The binder covers a largely helical surface of the flagellar protein FlgN from Actinomycetes, where nonpolar side chains lie among charged ones beside a short loop. All structures and outcomes here are computed predictions, untested by experiment.

Target: MGTNELSNELWRQRQLLETLLYKFHIERLLISAGFTRWIPQATSDVETVVNRLKTAGLSLAVEMVDVAREYSLSDDVTLRDVVAAAPEGAWREIFAAHLKALSDLTAEIRGTRDENSRRLRAGLRFTQETLNLMGEPSSTYAADGTVGSAIPAARLVDAAL

Starting design: MSAAARRRRERLAAFFSPEEVAWIEFRREHGPAPSFESLTREERRAAAAESPDAVDAPRSGDPLENLAEYLPGVLGLPTRRSLRARR

Predicted structure:
Amino acid sequence: MGTNELSNELWRQRQLLETLLYKFHIERLLISAGFTRWIPQATSDVETVVNRLKTAGLSLAVEMVDVAREYSLSDDVTLRDVVAAAPEGAWREIFAAHLKALSDLTAEIRGTRDENSRRLRAGLRFTQETLNLMGEPSSTYAADGTVGSAIPAARLVDAAL
Amino acid sequence: MSAAARRRRERLAAFFSPEEVAWIEFRREHGPAPSFESLTREERRAAAAESPDAVDAPRSGDPLENLAEYLPGVLGLPTRRSLRARR
């Protein structure tokens, strides 16, 4: 009973992570090509998918607990624990497939995020160094919390530049 | 509260609001219930009141960093924090 619900939620997580990876690739392409006009939208699209992952994650967390109870697992249950505890048969194979796919997606997303962050930082450093040579203010992100605090969405967008 | 329970709550708090964590803990204690999105403010408060130890301060910071910490923990993959706290 709970195994069907958990599998459905795991599959939903896989679909959302695939979408997130796609949005990261779009963001990377825009950063690499220097299309700074469009980077804010790419960042917003990523945030939208993260919010969807959060909403779907509520159901996932509940279904993990339900299956943990069915399998007599501890409060600190993970999908790896579920696979190890599942009876031999279809459900063990299904959950193992979910674990592998999610693990691969997680590693790929982490690598792509790190690459995007590195490329964005390099671009921001170059722009900042040019502005510093001209005496311009150094931040569109209000690190000291004084000016620009009224533009939260713009701050995220500007940080992506 | 046990160390395992604390680790689970910390993992959830990395990504979910206090009300959402309380909902997860409430359903864990009481079985199937309506989805969090269908609850009223008052029902969410009632769930939080029944599981106050499950409600940690919300994690502030970059949602993407929070996801990157949360997701490996749910899967049972090693993270820097999960390597130190895992048992």
């Amino acid at each position: 009973m709970g195994t069907n619900e958990l599998s459905n939620e795991l599959w939903r997580q896989r679909q959302l992570l695939e979408t997130l990876l796609y949005k990261f690739h779009i963001e990377r392409l825009l950063i690499s090509a220097g299309f700074t006009r469009w980077i804010p939208q790419a960042t917003s699209d990523v945030e939208t998918v993260v919010n969807r992952l959060k909403t779907a994650g509520l159901s996932l967390a509940v279904e993990m607990v339900d299956v943990a109870r069915e399998y007599s697992l501890s409060d600190d249950v993970t999908l790896r624990d579920v696979v190890a505890a599942a009876p031999e048969g279809a459900w063990r194979e299904i959950f193992a497939a979910h674990l592998k796919a999610l693990s691969d997606l997680t590693a790929e997303i982490r690598g792509t995020r790190d690459e995007n962050s590195r490329r964005l930082r390099a671009g921001l450093r170059f722009t900042q160094e040019t502005l510093n040579l001209m005496g311009e203010p150094s931040s569109t992100y209000a690190a000291d919390g004084t000016v620009g605090s009224a533009i939260p969405a713009a701050r995220l967008v500007d940080a992506a530049l | 509260m046990s160390a395992a329970a604390r680790r689970r709550r910390e993992r959830l708090a990395a990504f979910f609001s206090p009300e959402e964590v309380a909902w997860i803990e409430f359903r864990r204690e009481h079985g199937p219930a309506p989805s969090f999105e269908s609850l009223t403010r008052e029902e969410r408060r009632a769930a939080a009141a029944e599981s106050p130890d499950a409600v940690d301060a919300p994690r502030s910071g970059d949602p993407l960093e929070n996801l990157a910490e949360y997701l490996p923990g749910v899967l049972g993959l090693p993270t820097r924090r999960s390597l130190r706290a895992r048992r």

Replacements are always in the binder, an 87-residue miniprotein whose starting version has no reliable predicted position on the target.

## Step 1: R27, F36, L71, L77

In the variant with R27->K, F36->M, L71->V and L77->F, the predicted interaction is weakened. These replacements, in helix 2, helix 4 and the loops, preserve charge or nonpolar character. Neither design docks convincingly, so contacts cannot explain the difference.

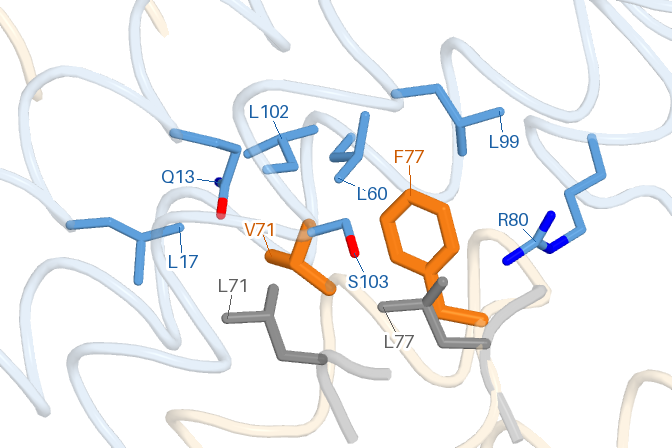
L77->F and L71->V with target L17, L60, L99 and L102; close-ups show old side chains in gray, new ones in orange and target residues in blue. These views use one predicted model apiece and draw its polar contacts as dashes; the discussion ignores those that don't recur across predictions.

## Step 2: R11, E20, R27

The predicted binding call for R11->A, E20->R and R27->E is a loss. Helix 1 gives up a positive charge and two charges on helix 2 are reversed. The placement remains uncertain, leaving no contacts to interpret.

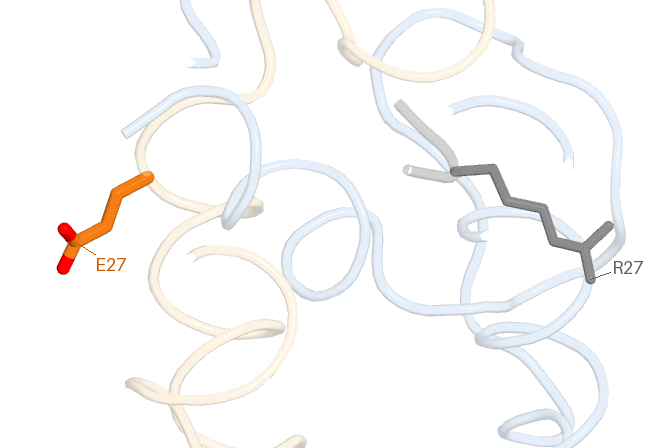
R27->E, with the old binder laid onto the new pose and no target residue close enough to draw.

## Step 3: L64, L67

Computationally, the binder carrying L64->F and L67->E binds less favorably than the best design so far, still the starting sequence. Helix 4 trades leucines for a ring and an acid. Burying an acid is generally costly, but without a dependable pose that explanation is a guess.

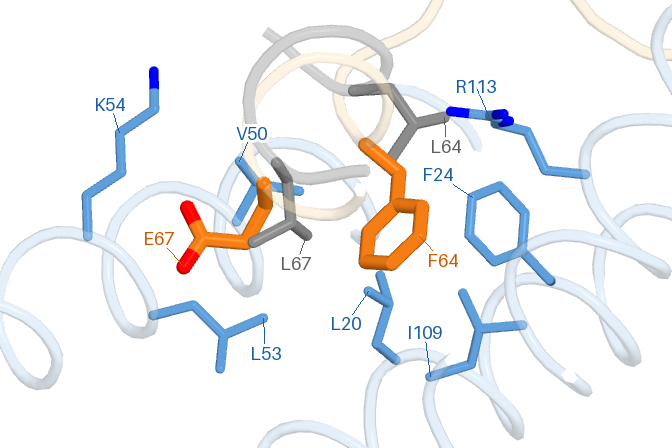
L64->F and L67->E with target L20, F24, V50 and L53.

## Step 4: F36, P72

With F36->Y and P72->R, the predicted interaction is strengthened, and the binder now settles into a credible pose. Y36, in a loop, rests against target L58. R72, in helix 4, lies near target R110, a pairing of like charges that hardly explains a gain. Removing proline may instead steady the helix, though neither replacement is tested alone. Both are carried forward.

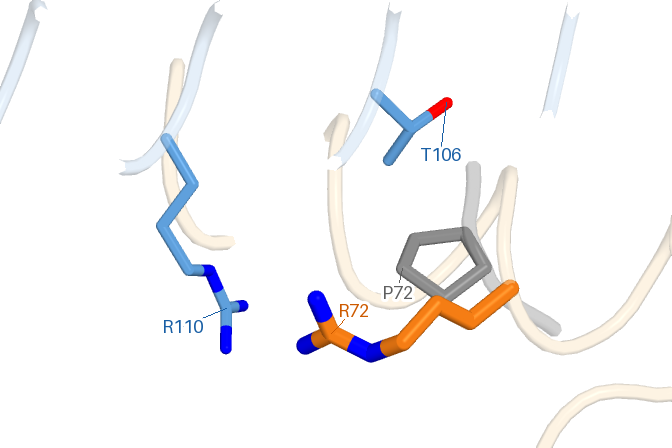
P72->R with target T106 and R110.

## Step 5: I24, R27

The predicted call for I24->W and R27->Y is a large loss. On helix 2, I24 had fitted against target L58 and A61, and R27 against target V62. The variant has no reliable placement, perhaps because bulky rings crowd this close-fitting face.

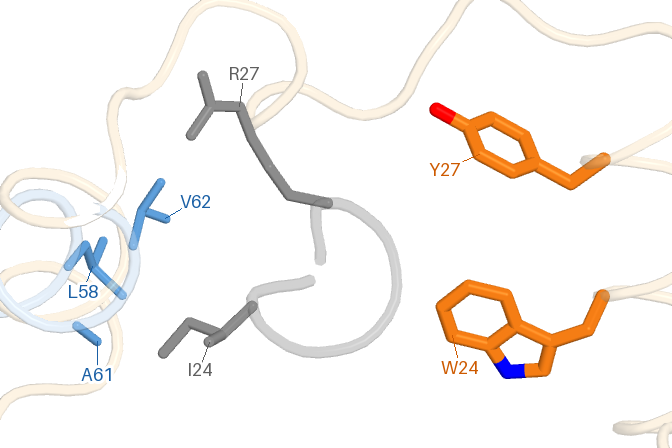
I24->W and R27->Y with target L58, A61 and V62, the variant laid onto the earlier pose.

## Step 6: L12, E20, L64, V74

The binder carrying L12->V, E20->Y, L64->Y and V74->L is predicted to bind far less favorably than the best design so far, and its pose becomes uncertain. L12 only grazed target A61, but E20 formed a salt bridge with target K54, which tyrosine cannot replace. L64 nestled among target L20, F24, V50 and R113, where a ring may fit poorly. V74 shared a backbone hydrogen bond with target L79.

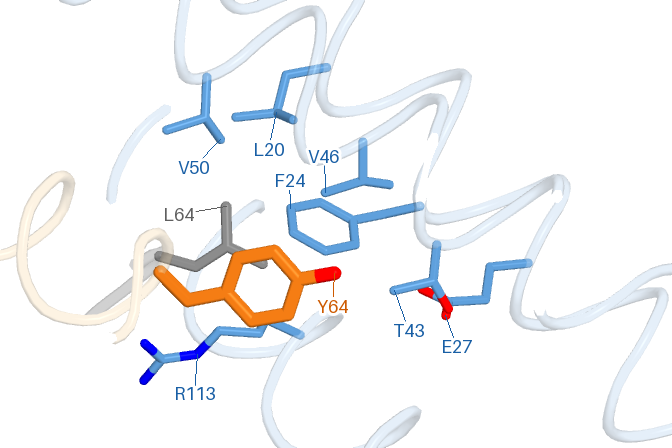
L64->Y with target L20, F24, V50 and R113.

## Step 7: F16, E20, L77

In the F16->Y, E20->D and L77->K variant, the modelled interaction is weakened and docking is unreliable. Loop residue F16 lay against target K54, G57 and L58, where an added hydroxyl may be unwelcome. Aspartate keeps the charge of E20 but may fall short of target K54. L77 only brushed target R80 and S103.

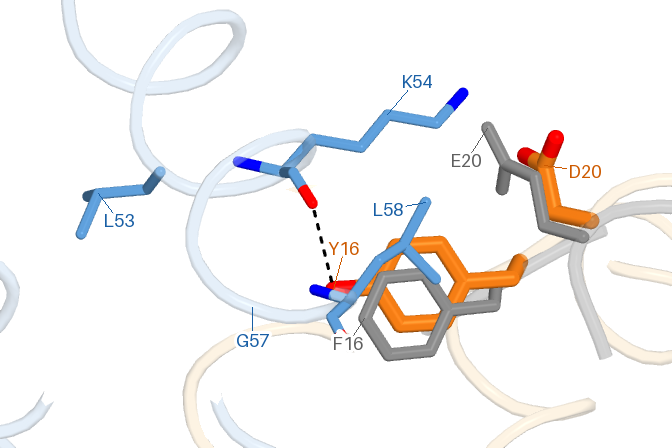
F16->Y and E20->D with target K54, G57 and L58.

## Step 8: I24, V74, R86

For I24->L, V74->D and R86->D, the computed call is a large loss, with no trustworthy pose. Leucine changes the branching that I24 presented to target L58 and A61. Aspartate puts a charge at the backbone link between V74 and target L79, and may also disfavor helix 4. R86, in helix 5, had no lasting contact.

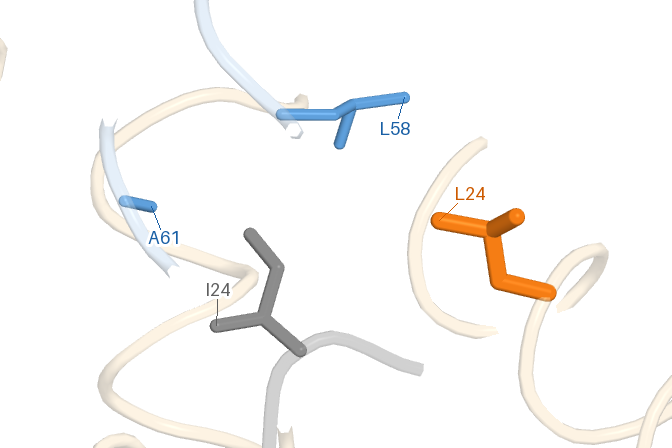
I24->L with target L58 and A61, the variant laid onto the earlier pose.

## Step 9: A4, R11, R27, D62

Computationally, the binder with A4->R, R11->Y, R27->K and D62->Y binds far less favorably and loses its defined position. A4 skimmed target D76, and R27 leaned on target V62. R11 formed a salt bridge with target D76 and a hydrogen bond to the backbone of target V77, while loop residue D62 paired with target R113. Tyrosines cannot keep those charge pairs, but the cause is not isolated.

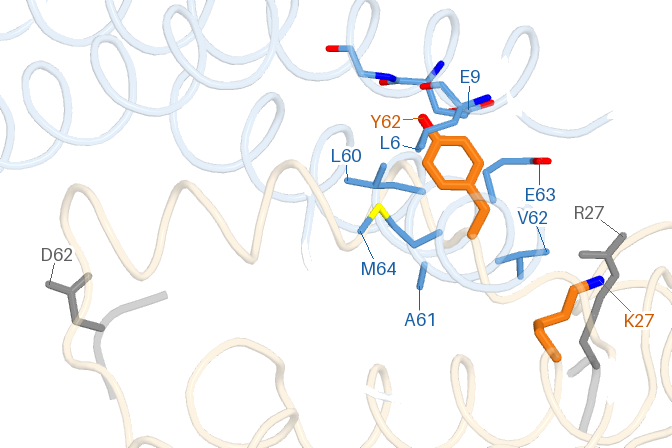
D62->Y and R27->K with target L60, A61, V62 and M64, the variant laid onto the earlier pose.

## Step 10: P18, E43, L67, V74

With P18->E, E43->Q, L67->G and V74->A, the predicted interaction weakens and the placement becomes doubtful. P18 and E43, in helices 2 and 3, had no regular target partners. Glycine removes the side chain that met target L53 and may loosen helix 4, while alanine trims V74 beside target L79.

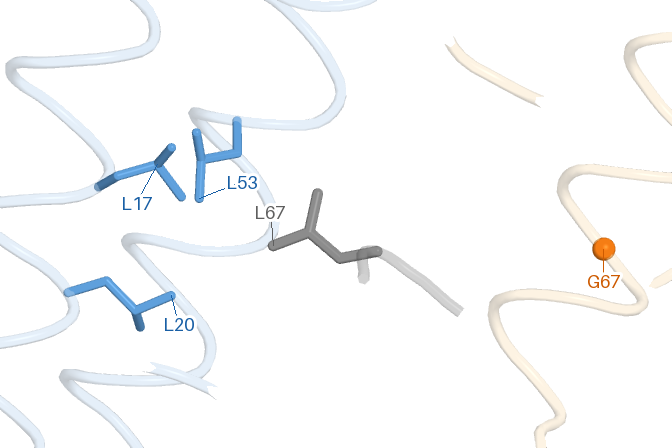
L67->G with target L17, L20 and L53, the variant laid onto the earlier pose.

## Step 11: R11, F15, S82

The predicted call for R11->Y, F15->M and S82->E is a large gain. On helix 1, Y11 gives up the arginine's salt bridge and hydrogen bond and only brushes target V77. M15 keeps the phenylalanine's contact with target K54 but leaves target V50. Position 82, in helix 5, still has no steady partner.

The gain may come from adjustments elsewhere: binder S2 and A4 now meet target D75, binder R27 forms a salt bridge with target D66, and binder R28 no longer sits charge to charge with target R69. All three replacements are kept. R11->Y also appeared in step 9, a reminder that a group's outcome does not judge each member.

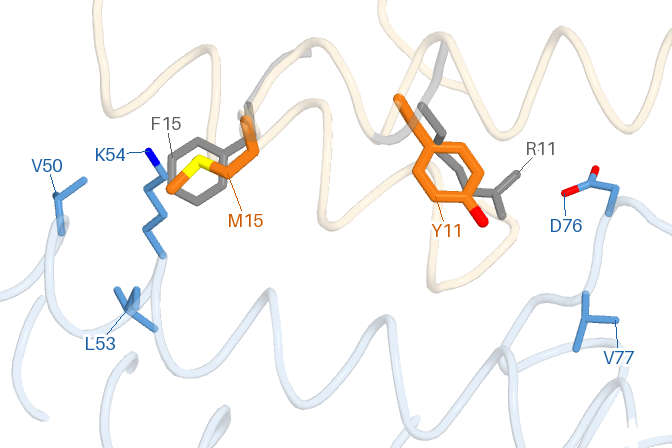
F15->M and R11->Y with target V50, K54, D76 and V77.

## Step 12: L67, L83

The binder carrying L67->M and L83->R is computed to bind less favorably than the best design so far. M67 retains the contact with target L53 and also reaches target L17, while position 83, in helix 5, has no steady contact either way. These contacts do not explain the loss.

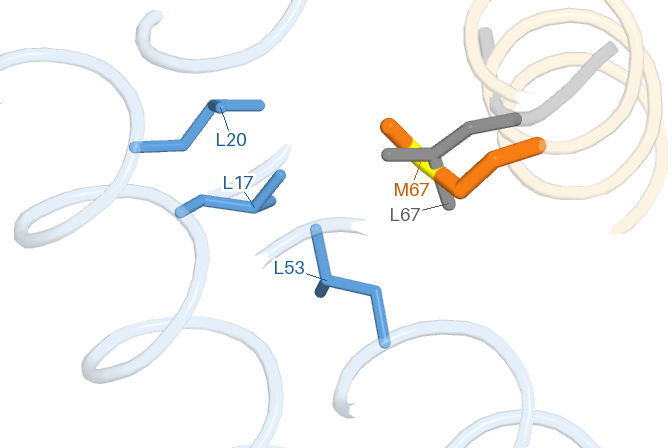
L67->M with target L17, L20 and L53.

## Step 13: W23, A47, L67, Y70

In the variant with W23->Y, A47->I, L67->M and Y70->F, the predicted interaction is greatly strengthened. Y23 lies against target V62 as tryptophan did, and position 47, in helix 3, still has no steady partner. M67 again spans target L17 and L53.

On helix 4, Y70 had hydrogen-bonded to the backbone of target G57 and A61. F70, lacking the hydroxyl, lies against target G57, L60 and A61, suggesting that this patch suits a plain nonpolar ring. Credit cannot be divided, especially given the result with M67 in step 12. All four are carried forward.

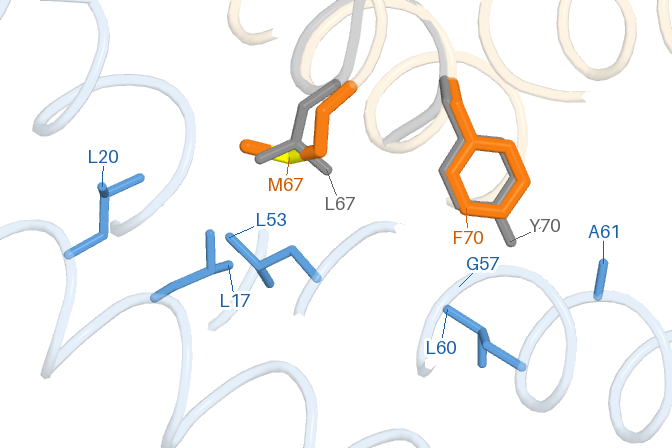
Y70->F and L67->M with target L17, L53, G57, L60 and A61.

## Step 14: H30, E50, L64, L77

The modelled call for H30->Y, E50->G, L64->R and L77->A is a large loss, with no dependable docking. L64 sat against target F24 and R113, so arginine would bring positive charge beside both a nonpolar ring and another arginine. Alanine shortens L77, which met target S103. H30 only grazed target R69, and E50 had no steady contact, though glycine could destabilize helix 3.

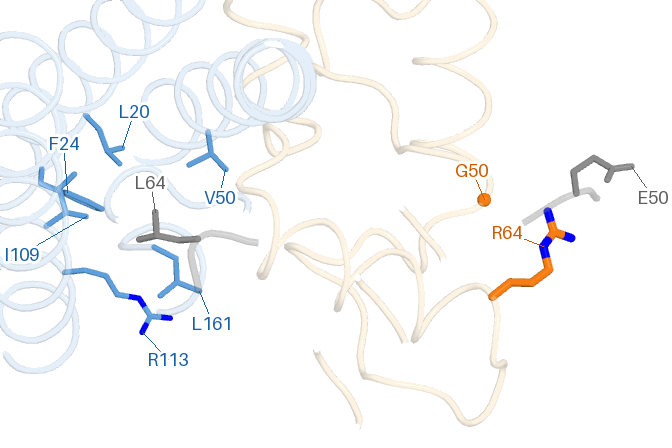
L64->R and E50->G with target L20, F24 and R113, the variant laid onto the earlier pose.

## Step 15: F16, R28, P63, M67

Computationally, the binder carrying F16->M, R28->Q, P63->F and M67->E binds far less favorably, and its pose is uncertain. F16 covered target G57 and L58, and P63 lightly touched target V50. R28, on helix 2, lay against target V65 and made hydrogen bonds with target R69 and S74, a reach glutamine may lack. E67 would place an acid against target L17 and L53, plausibly a poor match here and in step 3.

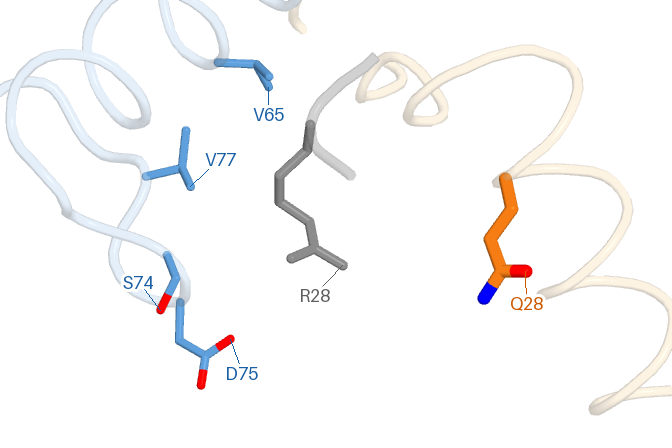
R28->Q with target V65, S74, D75 and V77, the variant laid onto the earlier pose.

## Step 16: H30, E37

With H30->W and E37->D, the predicted interaction is greatly weakened. H30, on helix 2, and loop residue E37 had only brushed target R69 and L58, respectively, and neither successor holds a contact. The binder shifts, separating its Y23 from target V62 and its F70 from target L60. Peripheral residues may thus help position the main interface.

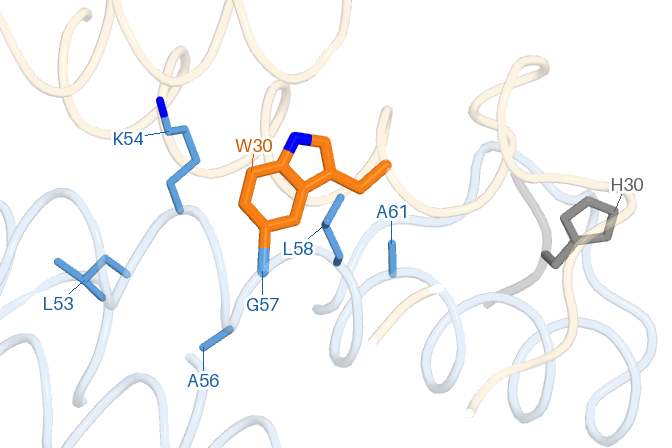
H30->W with target K54, G57, L58 and A61, the old binder laid onto the new pose.

## What the predictions favor

The best design overall comes from step 13 and also carries the replacements of steps 4 and 11. It has a confident modelled interface and is predicted to bind far better than the start.

Final design: MSAAARRRREYLAAMFSPEEVAYIEFRREHGPAPSYESLTREERRAIAAESPDAVDAPRSGDPLENMAEFLRGVLGLPTRRELRARR

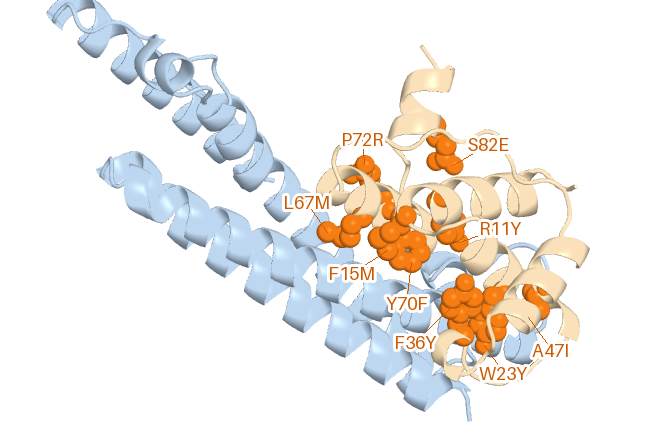
The whole final complex, with the target pale blue, the binder pale orange and side chains that differ from the start as orange spheres.

The predictions favor nonpolar side chains along binder helix 4: L64 against target F24, M67 and L71 against target L17, F70 against target G57, L60 and A61, and L75 against target L79, L99 and L102. Binder F16, Y23, I24 and Y36 supply rings and a branched side chain to cover the target's stretch from G57 to V62.

Polar contacts border this core. The models favor a positive side chain at binder position 27 for target D66, an acid at 62 for target R113, and arginine at 28 reaching the target's loop. Binder V74 and L75 pair their backbones with target L79 and R80.

Since replacements came in groups, the warnings are inferences. The predictions argue against charges at binder positions 64, 67 and 74, glycine in helices, and larger rings at 24, 30 and 64. They also caution against assuming that a conservative replacement, or one at the rim, is harmless.